# Fitting a minibinder to an Allobaculum DUF4298 protein

How can a small protein cover exposed aromatic rings while accommodating the acidic groups beside them? Rings offer nonpolar surface, whereas carboxylates are costly to strip of water without a polar partner. A largely helical site on a DUF4298 domain-containing protein from Allobaculum poses this problem.

Target sequence: MNDFERMSAKREKKMQDLEDLSSQMSQLLDALKAGQDSLSELYDWYFNGNWLADRDYEENHPLPENQSSGIFSEDGLYNLFQTLDEQCEDLRTGLNLWQKLLNPNDSK

Starting 66-residue binder: SESERLLRFAREQVRAARRAGIIKKSVEGFYLRHLAAAERTGDPAVIRFAVRKTLRKLDEAARRAQ

A model of the two together, with the target as the first chain:
């Protein structure tokens, strides 16, 4: 295999890796769109005071044993929101770098 | 009021933890947004809960930094 063929094979692999990444990004974008109503509902419920009132109610009126109640754990939703917020910040930073690479003369 | 004093104290502790490098800027923002949301409810029980949770999270972060 000559040097042209060897370098072309490496470039083909890099292109295939970027195509796979593009597919993963499309799946993530679809998931973010699909989940935004759930995020909005749970976020508002948790931070508007209704979560605390409902947790206090649940302490005296427990859900059936076969019904999950992790939403009332002390840290469950709070930790999830903090994780998601941090992940969104990390994604924004990484995507800004990618846009600069794709737009090397863009000063924005 | 007690709520105003609690919120001021919690905010001061959040900002001090950021200056000390115990928490990242993004984490500071998240904690301050929680305190602001609690303040907007005007409900002292919600405010006390938010303050207590924030202070506990700061304590956990400080322990991890040791």

Every structure and outcome here is a model's prediction, not an experimental measurement. All mutations are in the binder, and each variant is compared with the parent sequence, the best design so far.

## Variant 1

Problem: Lys53, on binder helix 3, forms salt bridges with target Glu74 and Asp75, hydrogen-bonds to the Glu74 backbone and lies against Tyr78. What does K53L do?

Solution: It is predicted to be tolerated, and the parent sequence stays. Leucine keeps only the Tyr78 contact, while binder Lys57 settles against Asp75. Nonpolar packing may offset the lost polar bonds.

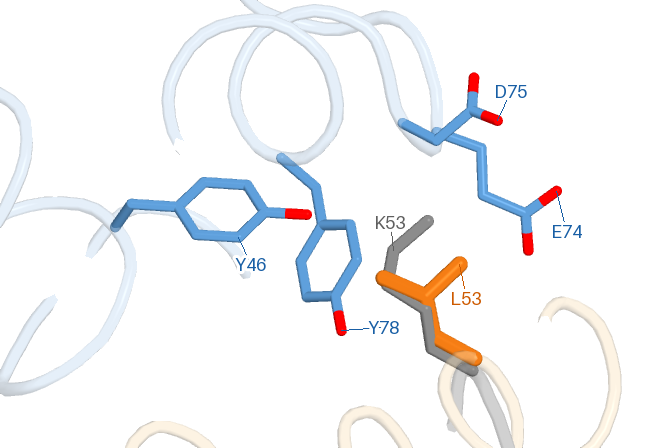
K53L near target Glu74, Asp75 and Tyr78, with the old side chain gray, the new one orange and target residues blue. Each close-up shows one of several predicted models, with close polar atoms joined by dashes; some don't hold up in repeat predictions, and the text doesn't count them.

## Variant 2

Problem: How does K53S fare, given the same lysine's contacts with target Glu74, Asp75 and Tyr78?

Solution: The mutation is predicted to be damaging, and no reliable binding mode emerges. Serine probably offers neither lysine's charge nor leucine's reach to the ring.

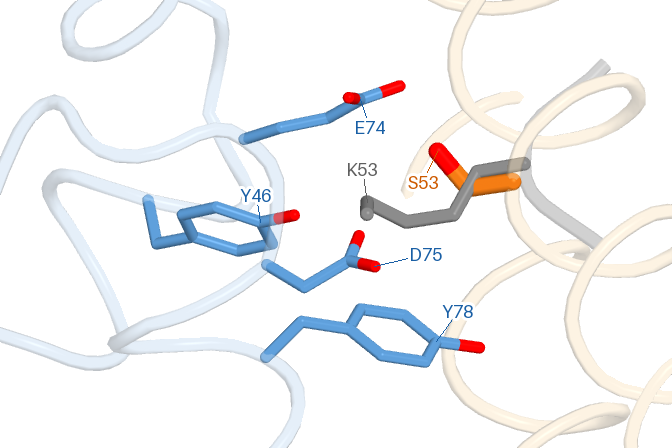
K53S beside target Glu74, Asp75 and Tyr78.

## Variant 3

Problem: On binder helix 2, Ser26 grazes target Asp85 and Glu89, and Tyr31 rests on Tyr78. What follows from S26E with Y31R?

Solution: The pair is predicted to be severely damaging, leaving the binder's placement uncertain. Glutamate may repel the nearby acids and arginine may fit poorly, but their effects cannot be separated.

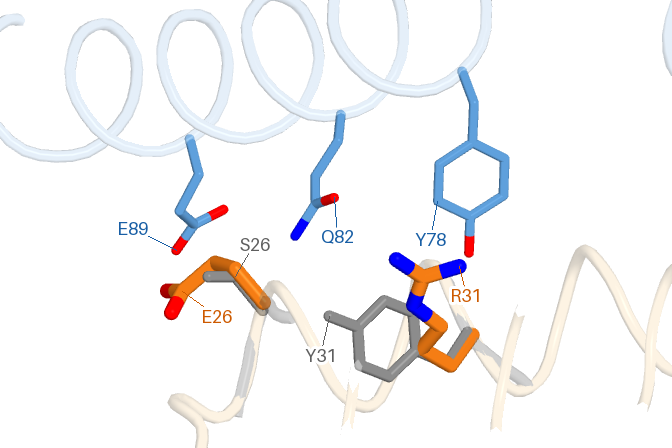
S26E and Y31R overlaid on the parent's pose, with target Tyr78, Gln82 and Glu89.

## Variant 4

Problem: Lys24, in a binder loop, has no lasting target contact. Does K24R matter?

Solution: The exchange is predicted to be tolerated, without displacing the parent sequence. Arginine pairs with target Asp90, and binder Ser26 meets Glu89. A peripheral salt bridge may add little because water competes for both charges.

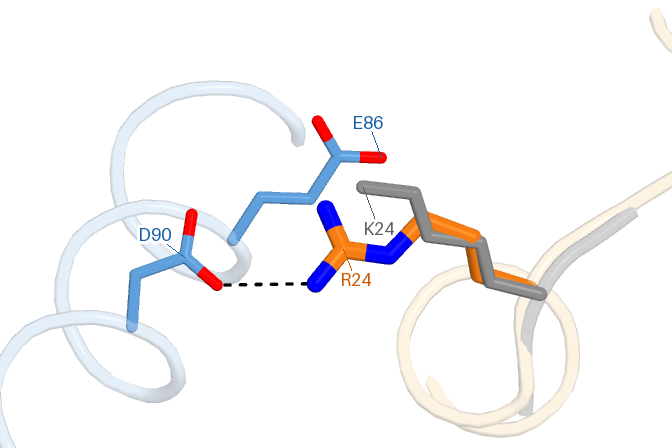
K24R with target Glu86 and Asp90.

## Variant 5

Problem: On helix 2, Val27 brushes target Gln82, and His34 packs against Phe47 and Tyr78. What happens with V27A and H34A?

Solution: Together they are predicted to be advantageous and become the parent sequence. Ala27 still brushes Gln82, and Ala34 retains Phe47. Binder Tyr31 gains packing with Gln82, though Lys57 loses its Asp75 salt bridge. Smaller side chains may let the helix seat better.

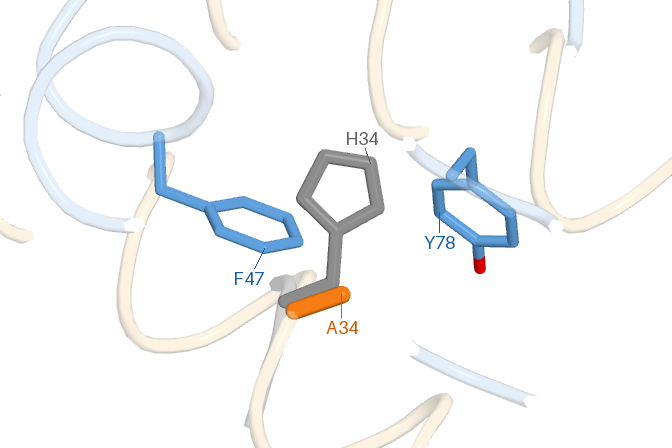
H34A next to target Phe47 and Tyr78.

## Variant 6

Problem: Binder Ala27 skims target Gln82, while Tyr31 contacts Tyr78 and hydrogen-bonds to Gln82. How do A27V and Y31R fare?

Solution: This variant is predicted to be highly damaging and cannot be placed confidently. Suspicion falls on Arg31, shared with variant 3, since the starting design accommodates Val27. However, Y31R is not tested alone.

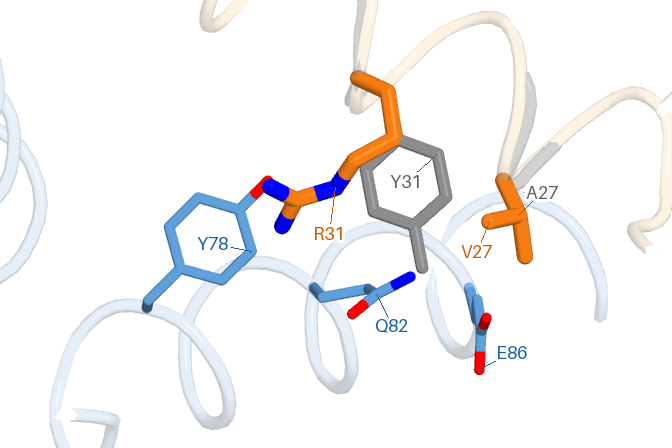
Y31R and A27V superimposed on the parent's pose, near target Tyr78, Gln82 and Glu86.

## Variant 7

Problem: Binder Phe30 lies across target Tyr78, Phe81 and Gln82, and Ala27 just reaches Gln82. What about A27Y with F30I?

Solution: The combination is predicted to be very damaging, with no dependable pose. Branched isoleucine may not replace a broad, flat ring, or tyrosine may crowd position 27.

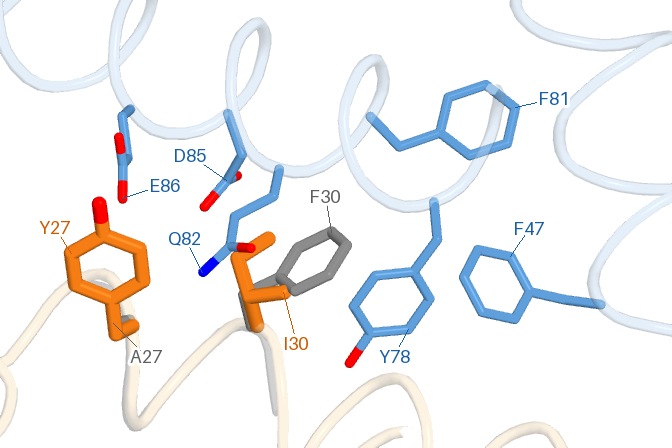
F30I and A27Y laid over the parent's pose, with target Tyr78, Phe81, Gln82 and Asp85.

## Variant 8

Problem: On helix 2, Tyr31 contacts target Tyr78 and Gln82, and Ala37 touches Phe47. What do Y31K and A37H do?

Solution: They are predicted to be strongly advantageous, and both enter the parent sequence. Lys31 hydrogen-bonds to Tyr78 and Gln82. His37 packs against Tyr43 and Phe47 and hydrogen-bonds to Tyr43, while binder Lys57 regains its Asp75 salt bridge. Both newcomers plausibly suit a surface mixing rings with polar groups. Positive charge at 31 therefore seems insufficient to explain the Arg31 variants.

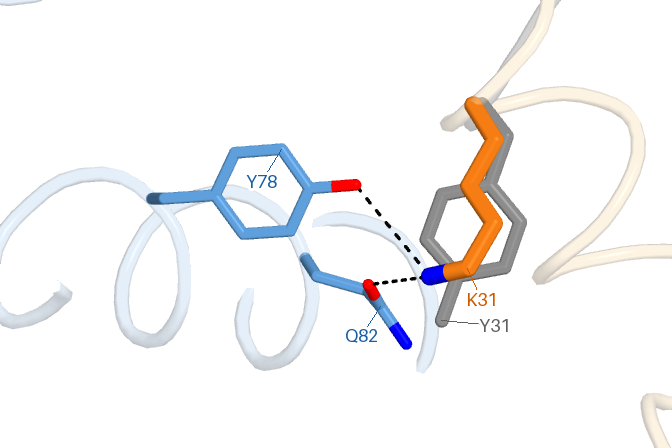
Y31K with target Tyr78 and Gln82.

## Variant 9

Problem: Binder Ala34 touches target Phe47. Lys57, on helix 3, pairs with Asp75, lies on Tyr78 and hydrogen-bonds to Asn79. What results from A34I with K57E?

Solution: The pair is predicted to be severely damaging, and the modelled pose becomes unreliable. Charge reversal beside Asp75 is a plausible cause, as is crowding by branched Ile34.

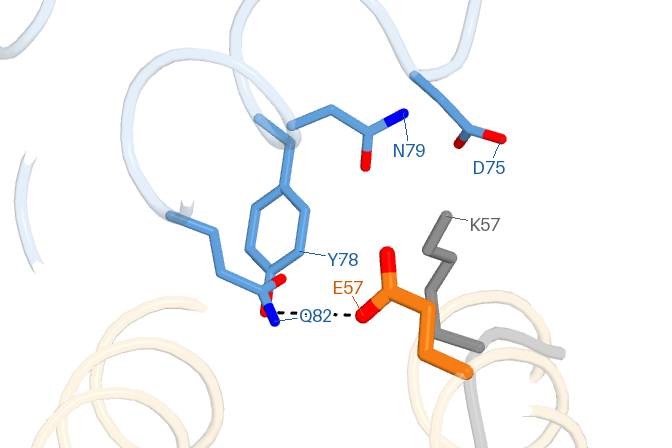
K57E near target Asp75, Tyr78 and Asn79.

## Variant 10

Problem: Loop residue Lys24 grazes target Glu86, and Ala45, on helix 3, grazes Leu52. How do K24G and A45S fare?

Solution: They are predicted to be highly damaging. Neither new residue holds a target contact. Binder Lys53 gains a hydrogen bond to Tyr46, but His37 loses its bond to Tyr43 and binder Val46 leaves Gly49. Local contacts explain little; a looser loop or less stable helix might shift the binder.

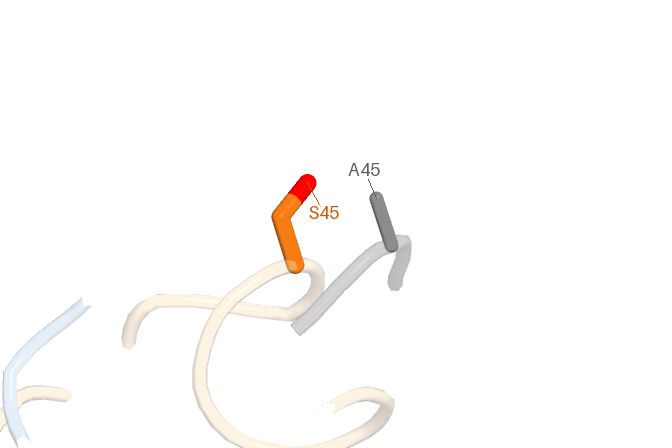
A45S, with no target residue near enough to draw.

## Variant 11

Problem: In the current parent sequence, Lys53 still engages target Glu74, Asp75 and Tyr78. What does K53L do here?

Solution: This time it is predicted to be advantageous and is carried forward. Leu53 packs on Tyr78. Binder Arg52 gains a salt bridge with Glu74, and Phe49 gains packing there as Arg56 loses it. Neighbors may take over lysine's polar role, so a mutation's value can depend on its background.

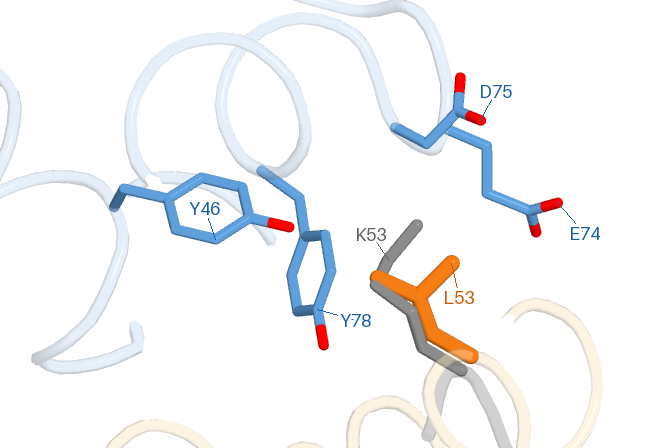
K53L among target Tyr46, Glu74, Asp75 and Tyr78.

## Variant 12

Problem: Thr41, on binder helix 2, rests against target Asn48. What is the effect of T41S?

Solution: It is predicted to be damaging. Serine makes no steady contact, and binder Val46 loses Gly49. Threonine's methyl group probably supports packing at this end.

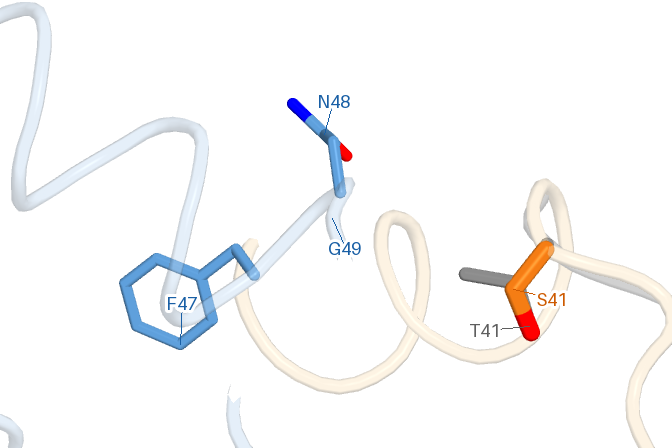
T41S beside target Phe47, Asn48 and Gly49.

## Variant 13

Problem: Binder Ser26 lightly contacts target Asp85 and Glu86, while Arg52, on helix 3, pairs with Glu74. What follows from S26R with R52Y?

Solution: Predicted to be advantageous, the pair joins the parent sequence. Arg26 forms a salt bridge with Asp85 and lies against Glu89. Tyr52 packs on and hydrogen-bonds to Glu74, and binder Arg56 adds packing with Asp75. Arginine's reach and charge likely suit the acidic patch, though either mutation could supply the gain.

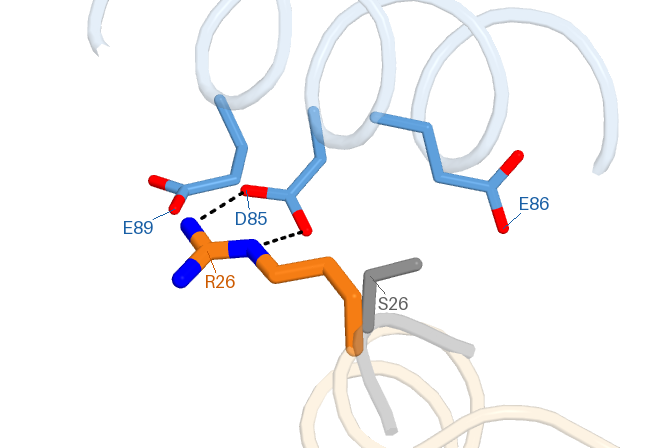
S26R with target Asp85, Glu86 and Glu89.

## Variant 14

Problem: Binder His37 packs against target Tyr43 and Phe47, hydrogen-bonding to the tyrosine. How does H37V fare?

Solution: This single mutation is predicted to be severely damaging. Valine keeps only Phe47, although binder Arg26 gains contact with Glu86. Histidine's reach and polar ring appear important for engaging Tyr43.

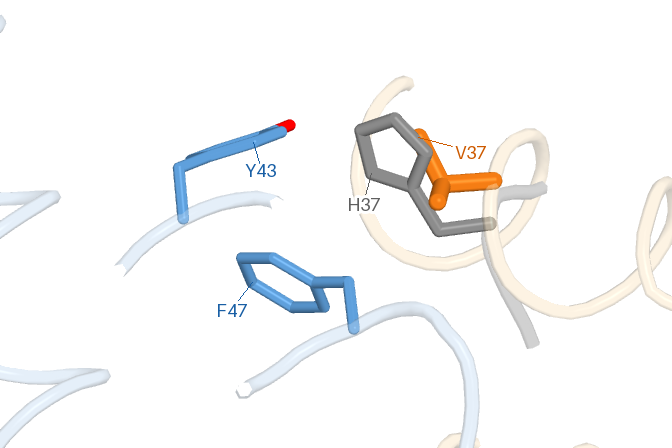
H37V next to target Tyr43 and Phe47.

## Variant 15

Problem: Binder Lys31 hydrogen-bonds to target Tyr78 and Gln82, and Lys57 engages Asp75, Tyr78 and Asn79. What do K31Y and K57Y do?

Solution: The combination is predicted to be damaging. Tyr31 packs on Tyr78 and Gln82 but hydrogen-bonds only to Gln82. Tyr57 contacts Tyr78 and hydrogen-bonds to Asp75, giving up the salt bridge and the Asn79 bond. Binder Arg56 and Glu60 lose packing and an unfavorable approach to Asp75, respectively. The added rings may not repay the lost polar interactions.

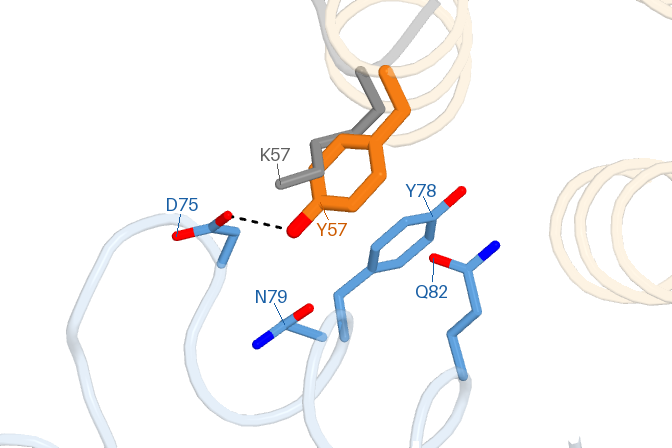
K57Y near target Asp75, Tyr78 and Asn79.

## Variant 16

Problem: Arg33, on helix 2, pairs with target Asp85. Phe49, on helix 3, contacts Trp51, Leu52 and Glu74. What happens with R33V and F49I?

Solution: They are predicted to be very damaging. Val33 merely brushes Tyr43, and Ile49 retains only Leu52. Binder Lys31 loses its hydrogen bond to Tyr78, and Leu53 its packing there. Losing either the charge or the ring could unsettle the interface.

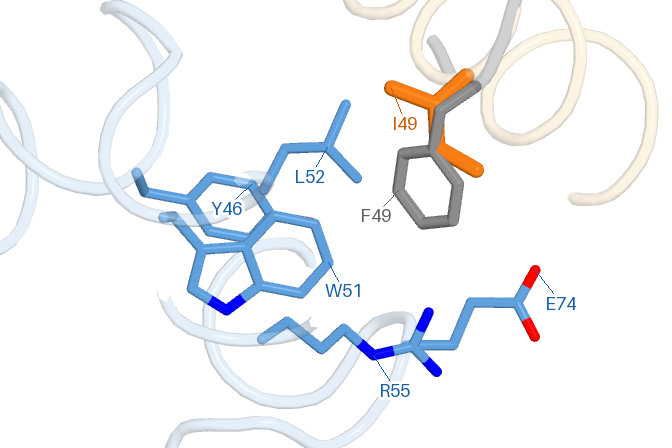
F49I with target Trp51, Leu52 and Glu74.

## Variant 17

Problem: Binder Ala45 only just reaches target Leu52. What does A45E do?

Solution: It is predicted to be tolerated, and the parent sequence is kept. Glutamate's contact with Leu52 is equally faint, suggesting that its charge stays in water.

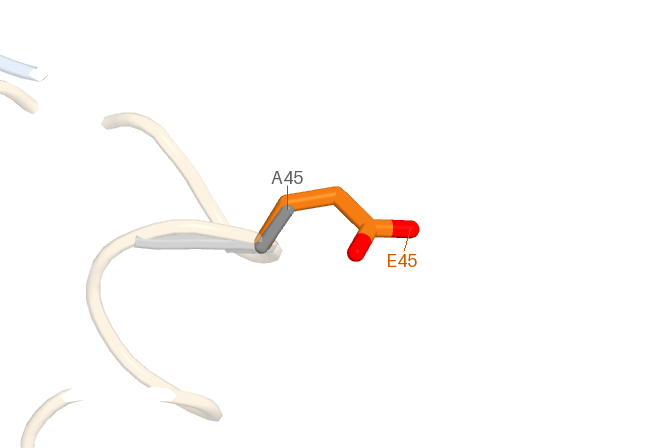
A45E, with no target residue within drawing range.

## What this target wants from a binder

Variant 13 is the best design, carrying S26R, V27A, Y31K, H34A, A37H, R52Y and K53L. Its interface is confidently modelled, and the changes together are predicted to be strongly advantageous over the start.

Final sequence: SESERLLRFAREQVRAARRAGIIKKRAEGFKLRALAHAERTGDPAVIRFAVYLTLRKLDEAARRAQ

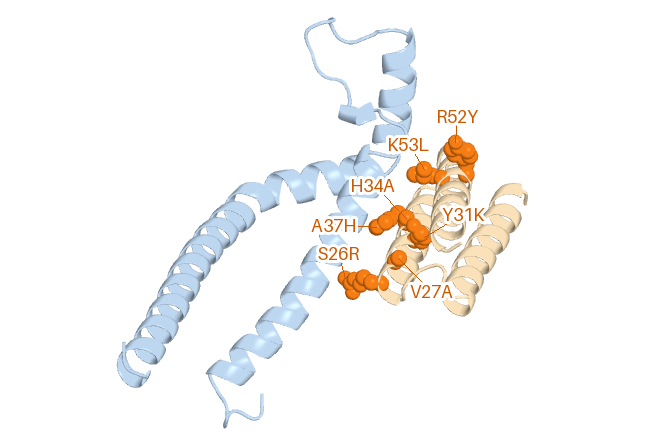
The final complex, with the target pale blue, the binder pale orange and side chains differing from the start as orange spheres.

The predictions favor covering the target's aromatic surface with binder Phe30 on Tyr78 and Phe81, Phe49 on Trp51 and Leu52, and Leu53 on Tyr78. Binder His37 supplies a polar ring for Tyr43, and Thr41 packs against Asn48, with small alanines at 27 and 34.

Around this core, they favor positive or hydrogen-bonding binder side chains: Arg26 and Arg33 for target Asp85, Lys31 for Tyr78 and Gln82, and Tyr52, Arg56 and Lys57 for the Glu74–Asp75 loop.

They disfavor serine at binder positions 41 and 53 and valine at 37. Evidence from paired mutations also cautions against glutamate at 26 or 57, arginine at 31, isoleucine at 30, 34 or 49, and combining Gly24 with Ser45.